The target is large ribosomal subunit protein bL21, from unclassified Candidatus Eisenbacteria: MYAIVNINGIQTQVTLDAVLEVPRLKGEPGQSLTFDQVLLVSKGDTVAIGQPYVKGASLTAEVVDHLRGPKLRIFKFKRRREYRRRRGHRDERTRLRVTAIQV

The starting binder is a nanobody (VHH) of 117 residues: QWQLVESGGGLVQAGGSLRLSCTASGFTVSTNYVGWYRQTAGNEREWVAFIYASGLTVYADSVKGRFTISRDNAKNTVYLQMNSLKPEDTAVYYCAAAGYERRKRSWGQGTPVTVSS

All structures and outcomes here are computed predictions, and real binding may differ. Residues are numbered sequentially along each chain, not by an antibody scheme.

The site lies mostly on target strands, where hydrophobic Ile4, Leu39, Leu40, Val47 and Ile49 are accompanied by the polar groups of Tyr2, Gln11 and Ser42. The nanobody meets it with its three CDR loops and part of its framework. Each candidate is made from, and compared with, the best design so far, called the incumbent.

The first candidate carries Phe50→Val in the binder's CDR2, and predicted binding is weaker. Phe50 rests against target Ile4, whereas with valine the model cannot place the binder reliably. A likely reason is that the short side chain leaves a gap where the ring covers hydrophobic surface.

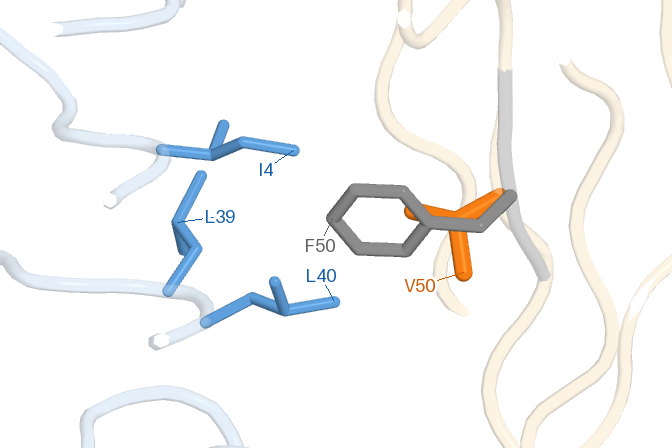
Phe50→Val, laid onto the incumbent's pose near target Ile4, Leu39 and Leu40, with the old side chain gray, the new one orange and target residues blue. Here and below, any dashes link polar atoms that lie close in one sampled model; the description keeps to bonds found in a majority of the models.

With Arg103→Asn and Arg105→Gly together in CDR3, the design is far less likely to bind, by the model. Both arginines lie against target Val47. Arg103 pairs backbone to backbone with that residue, as Arg105 does with target Asp45, and Arg105 also hydrogen-bonds to target Tyr2 and Ser42. The candidate has no dependable pose. Glycine may both remove contacts and loosen the paired backbone, but the two substitutions cannot be judged separately.

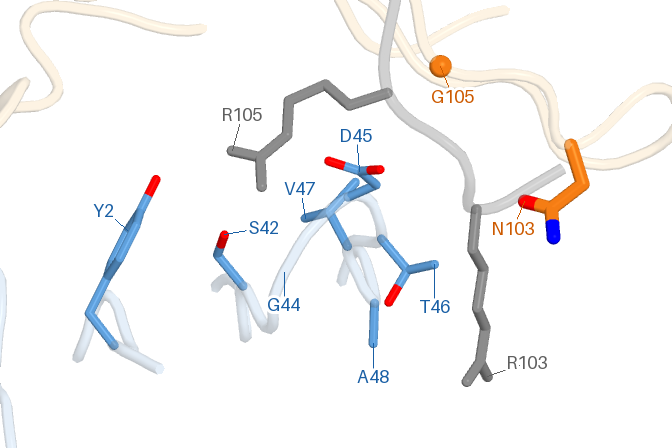
Arg103→Asn and Arg105→Gly, laid onto the incumbent's pose near target Tyr2, Ser42, Asp45 and Val47.

Pairing Tyr33→Trp in CDR1 with Thr57→Leu in CDR2 improves the modelled interface. Tryptophan covers target Leu40 and Ile49, as tyrosine does, and position 57 makes no lasting contact either way. Elsewhere, binder Trp47 gains a hydrogen bond to target Gln13, while binder Tyr52 stops touching target Pro52. The broader ring may bury the patch better, though neither substitution can take the credit alone. Both pass into the new incumbent.

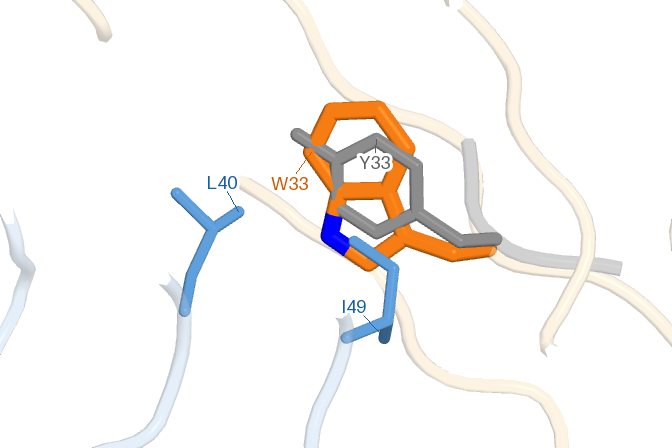
Tyr33→Trp beside target Leu40 and Ile49.

Val58→Thr in CDR2 decreases predicted affinity. Valine touches target Gln11 and Leu39, and threonine keeps only Gln11. The two have nearly the same shape, so the cost probably comes from exchanging a methyl group for a hydroxyl beside a hydrophobic residue.

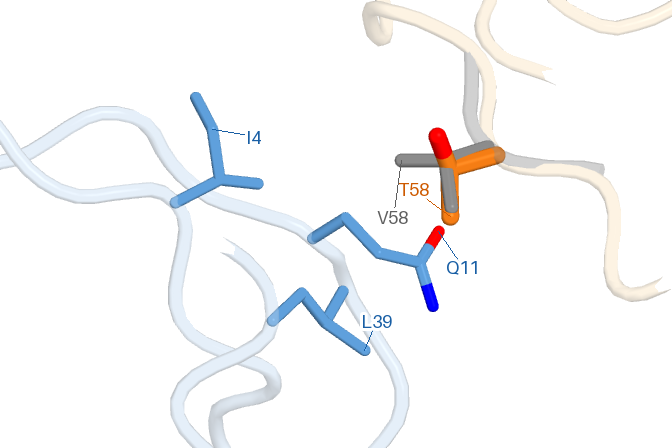
Val58→Thr with target Ile4, Gln11 and Leu39.

The next candidate combines Tyr52→Leu in CDR2 with Arg103→Glu in CDR3, and predicted binding is much weaker. In the incumbent, Tyr52 hydrogen-bonds to the backbone of target Leu39 and leans on Ile49, while Arg103 pairs with target Val47. The model finds no convincing arrangement for the candidate. Losing the ring, reversing the charge or both could be responsible.

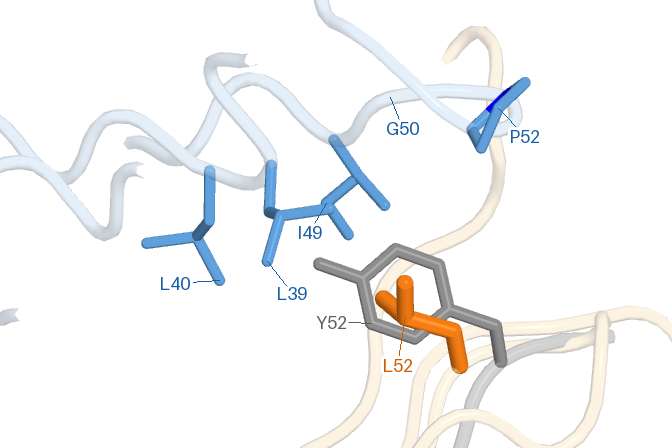
Tyr52→Leu near target Leu39, Leu40, Ile49 and Pro52.

Trp33→Met in CDR1 is predicted to weaken binding. Methionine keeps target Ile49 but loses Leu40, suggesting that a slim, flexible chain cannot span them as a ring does. Binder Ala98, Tyr100 and Lys104 pick up contacts with target Ile49, Gly50 and Asp45 respectively, without making up the difference.

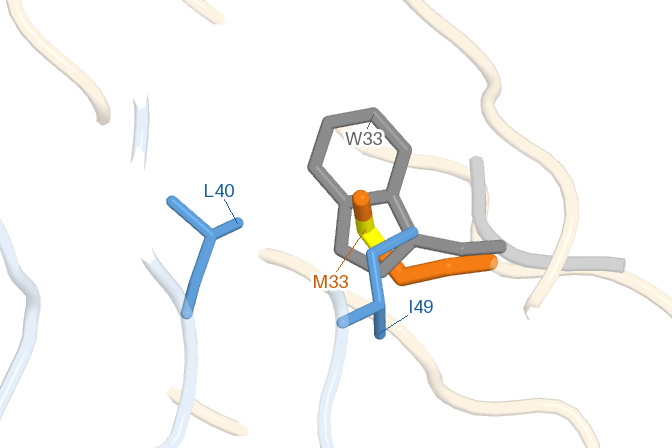
Trp33→Met beside target Leu40 and Ile49.

With Val58→Met in CDR2, the modelled interface deteriorates. The longer side chain retains target Leu39 and reaches Ile4, but gives up Gln11. That glutamine also loses its contact with binder Trp47 and its hydrogen bond with binder Lys64, so methionine may be unsettling its neighbours.

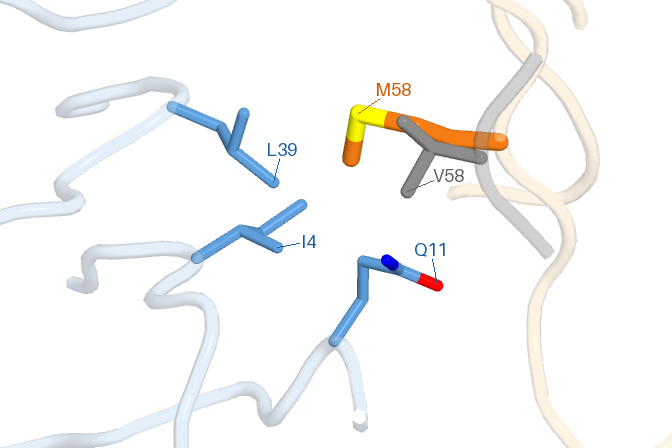
Val58→Met with target Ile4, Gln11 and Leu39.

Tyr52→Phe in CDR2 increases predicted affinity. Removing the hydroxyl sacrifices the hydrogen bond to the backbone of target Leu39, yet the ring now nestles against Leu39 and Leu40 as well as Ile49. Other contacts shift too: binder Trp47 meets target Tyr2, binder Leu56 meets target Leu39, and binder Val58 trades target Leu39 for Ile4, while target Gln11 parts from binder Trp47 and Lys64.

A hydroxyl must shed water to be buried, and here fuller nonpolar contact seems worth more than its hydrogen bond. The same Trp47 and Lys64 contacts vanish with Val58→Met, so their loss alone is a doubtful explanation for that earlier result. Phe52 is carried forward.

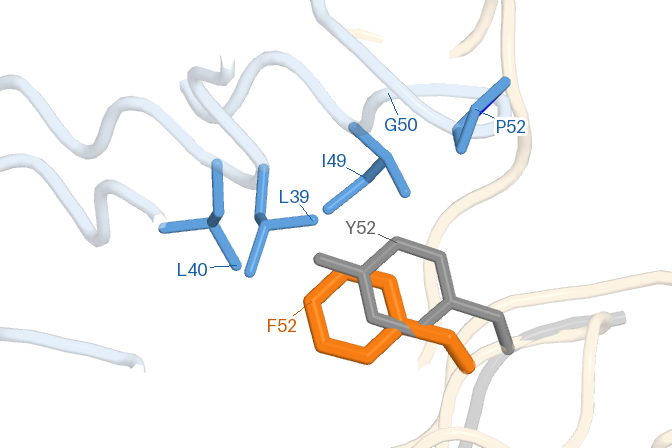
Tyr52→Phe near target Leu39, Leu40, Ile49 and Pro52.

Trp33→Phe in CDR1 makes predicted binding stronger. The smaller ring still spans target Leu40 and Ile49. Binder Ala98 now reaches Ile49 as well, while binder Val58 loses target Ile4. Phenylalanine may supply enough flat surface while letting CDR3 settle closer. The incumbent now holds Phe33, Phe52 and Leu57.

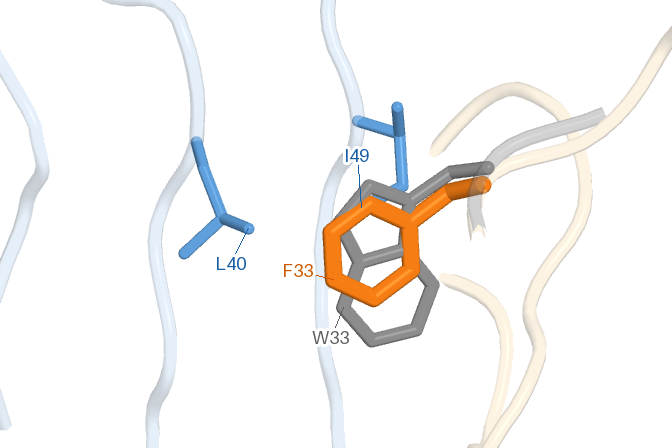
Trp33→Phe beside target Leu40 and Ile49.

Asn32→Tyr, next door in CDR1, leaves predicted affinity about the same. Neither side chain engages the target consistently, so the added ring apparently has nothing to cover. The incumbent keeps Asn32.

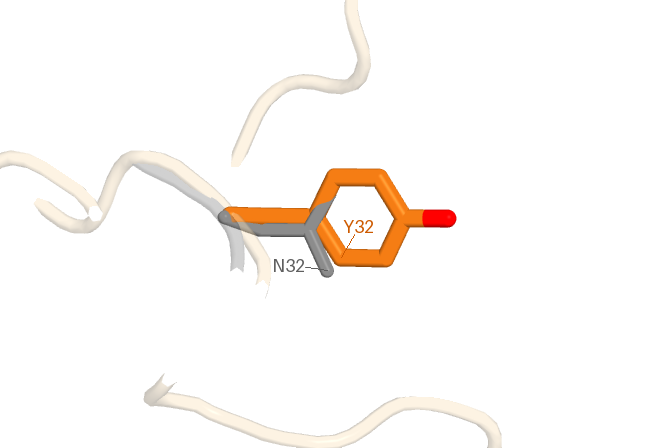
Asn32→Tyr, with no target residue near enough to draw.

A candidate with Arg105→Phe in CDR3 is less likely to bind, by the model. In this incumbent, arginine lies along target Val47 and hydrogen-bonds to Ser42 and the backbone of Gly44. Phenylalanine preserves only the Val47 contact, and a new hydrogen bond between binder Tyr37 and target Tyr2 does not compensate. This edge of the site seems to suit a long side chain with a polar tip.

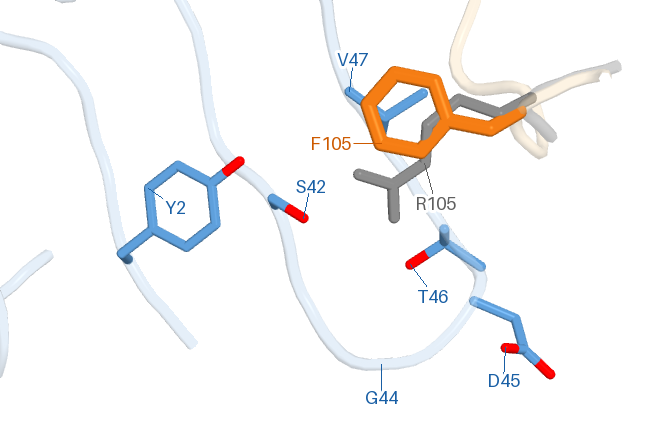
Arg105→Phe near target Tyr2, Ser42, Gly44 and Val47.

Predicted affinity decreases sharply with Phe33→Met in CDR1. Once again methionine holds target Ile49 and lets go of Leu40. Tyrosine, tryptophan and phenylalanine all touch both, which supports the inference that this position needs a ring to bridge them.

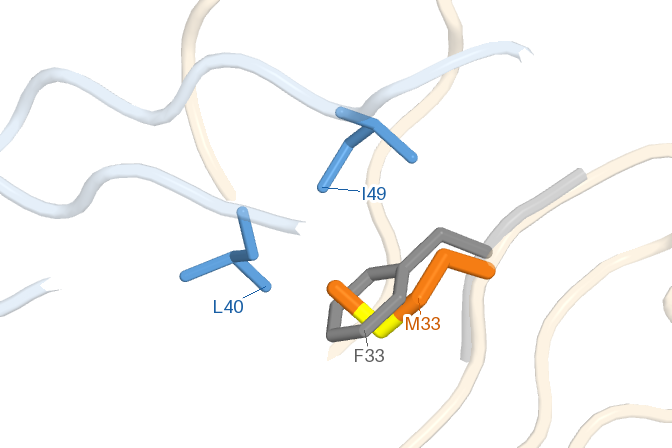
Phe33→Met beside target Leu40 and Ile49.

Gly99→Ile in CDR3 makes little difference to predicted binding. Glycine only grazes target Ile49, and isoleucine finds no stable partner. Hydrophobic bulk presumably helps only when it is buried against something. Gly99 stays.

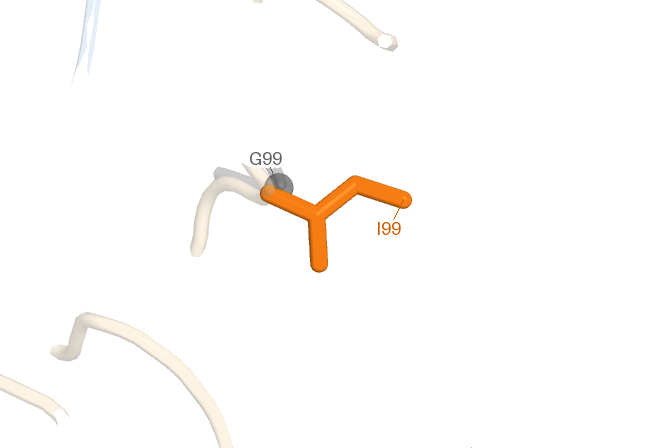
Gly99→Ile, with no target residue within drawing range.

The modelled interface deteriorates greatly with Phe52→Leu in CDR2. Where phenylalanine contacts target Leu39, Leu40 and Ile49, leucine merely brushes Ile49, and binder Ala98 loses that residue too. Binder Arg103 gains contact with target Val47, and binder Arg105 bonds to the backbones of target Asp45 and Thr46, but these fall well short of compensating. Since leucine is also hydrophobic, the ring's reach and shape are probably what matter. This substitution may also explain part of the earlier result with Arg103→Glu.

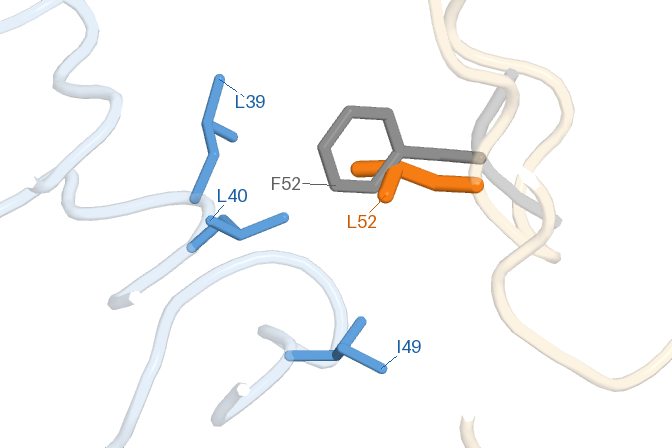
Phe52→Leu near target Leu39, Leu40 and Ile49.

Val58→Leu in CDR2 is predicted to weaken binding. Valine now touches only target Gln11, whereas leucine adds Ile4 and Leu39, although binder Ala98 loses target Ile49. The local contacts do not explain the outcome. Taken with threonine and methionine, it suggests a position that prefers a side chain both compact and nonpolar.

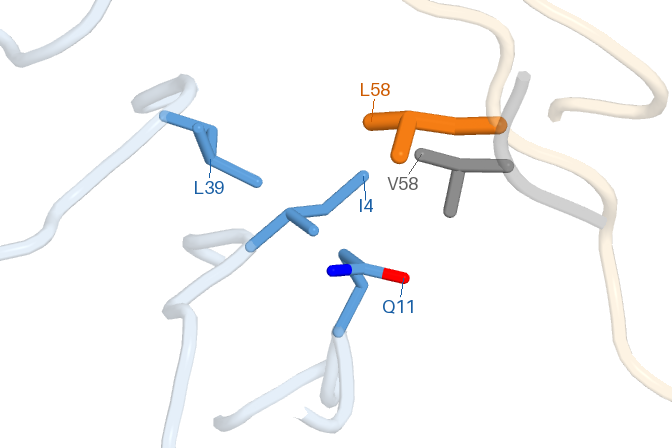
Val58→Leu with target Ile4, Gln11 and Leu39.

With Arg102→Ile in CDR3, predicted affinity is essentially unchanged. Both residues only skim target Val47, so the charge here appears to contribute little. The incumbent retains Arg102.

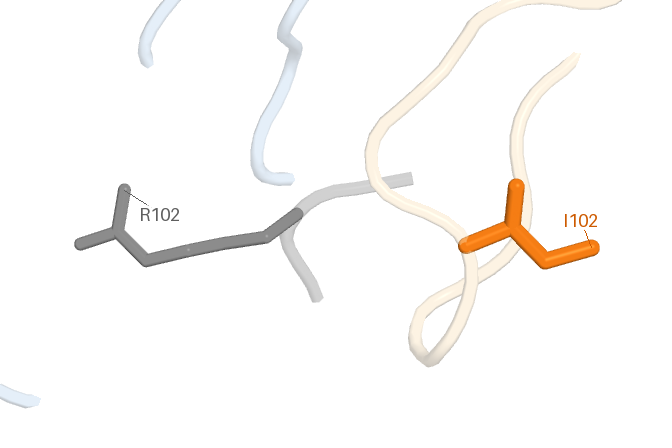
Arg102→Ile, with the incumbent laid onto the candidate's pose and no target residue near enough to draw.

Phe50→Tyr in CDR2 gives weaker predicted binding. Tyrosine keeps the ring's contacts with target Ile4 and Leu40 and adds a hydrogen bond to Tyr2. CDR3 changes as it does with Phe52→Leu, gaining contacts along target Asp45 to Val47 while binder Ala98 leaves target Ile49. The contacts alone give no clear reason, but burying the hydroxyl may cost more than its bond returns. Phe50 stays.

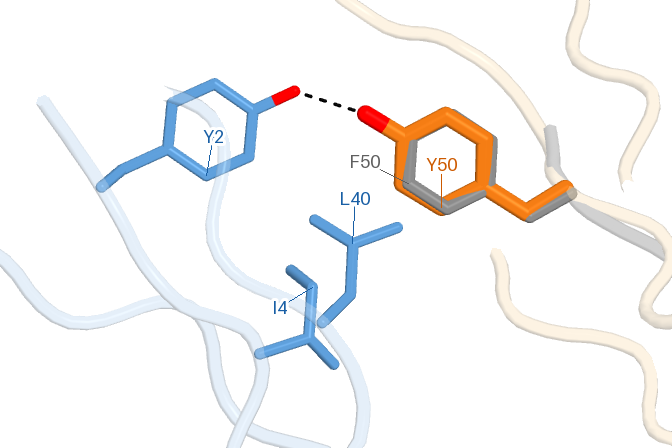
Phe50→Tyr near target Tyr2, Ile4 and Leu40.

The best design overall carries Tyr33→Phe, Tyr52→Phe and Thr57→Leu, and its predicted binding is much stronger than that of the start, with a confidently modelled interface. Its sequence is: QWQLVESGGGLVQAGGSLRLSCTASGFTVSTNFVGWYRQTAGNEREWVAFIFASGLLVYADSVKGRFTISRDNAKNTVYLQMNSLKPEDTAVYYCAAAGYERRKRSWGQGTPVTVSS

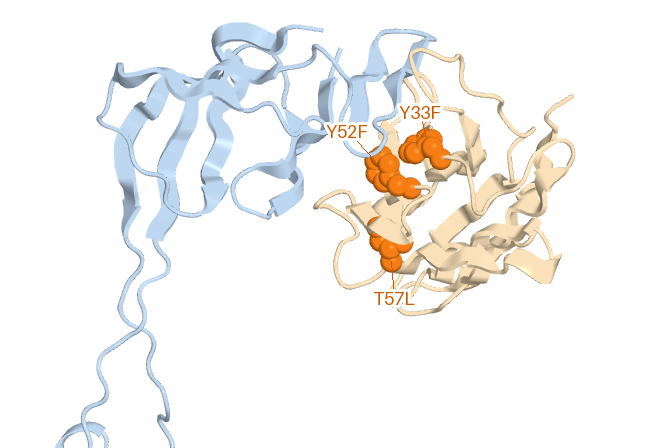
The whole final complex, with the target pale blue, the binder pale orange and side chains that differ from the start as orange spheres.

Against this target, the predictions favor a core of plain aromatic rings. Binder Phe33 bridges target Leu40 and Ile49, binder Phe52 covers those residues and Leu39, and binder Phe50 lies over target Ile4 and Leu40. Beside that core they favor a compact, nonpolar valine at binder position 58, against target Gln11. In CDR3, the backbone of Arg103 pairs with target Val47, while Arg105 supplies a long, polar-tipped side chain for target Ser42 and the backbone of Gly44.

Binder Trp47, Leu56, Ala98 and Tyr100 complete the modelled interface, though no candidate tests them, and Leu57 is never tested alone. The substitutions tried at binder positions 32, 99 and 102, which make little or no contact, bring no predicted gain. The model disfavors aliphatic replacements for the core rings, a hydroxyl on the ring at 50 or 52, a larger or more polar residue at 58, and loss of the polar tip at 105. An extra hydrogen bond or contact does not by itself make predicted binding stronger, and the fit of the rings on the hydrophobic strands appears to count for more.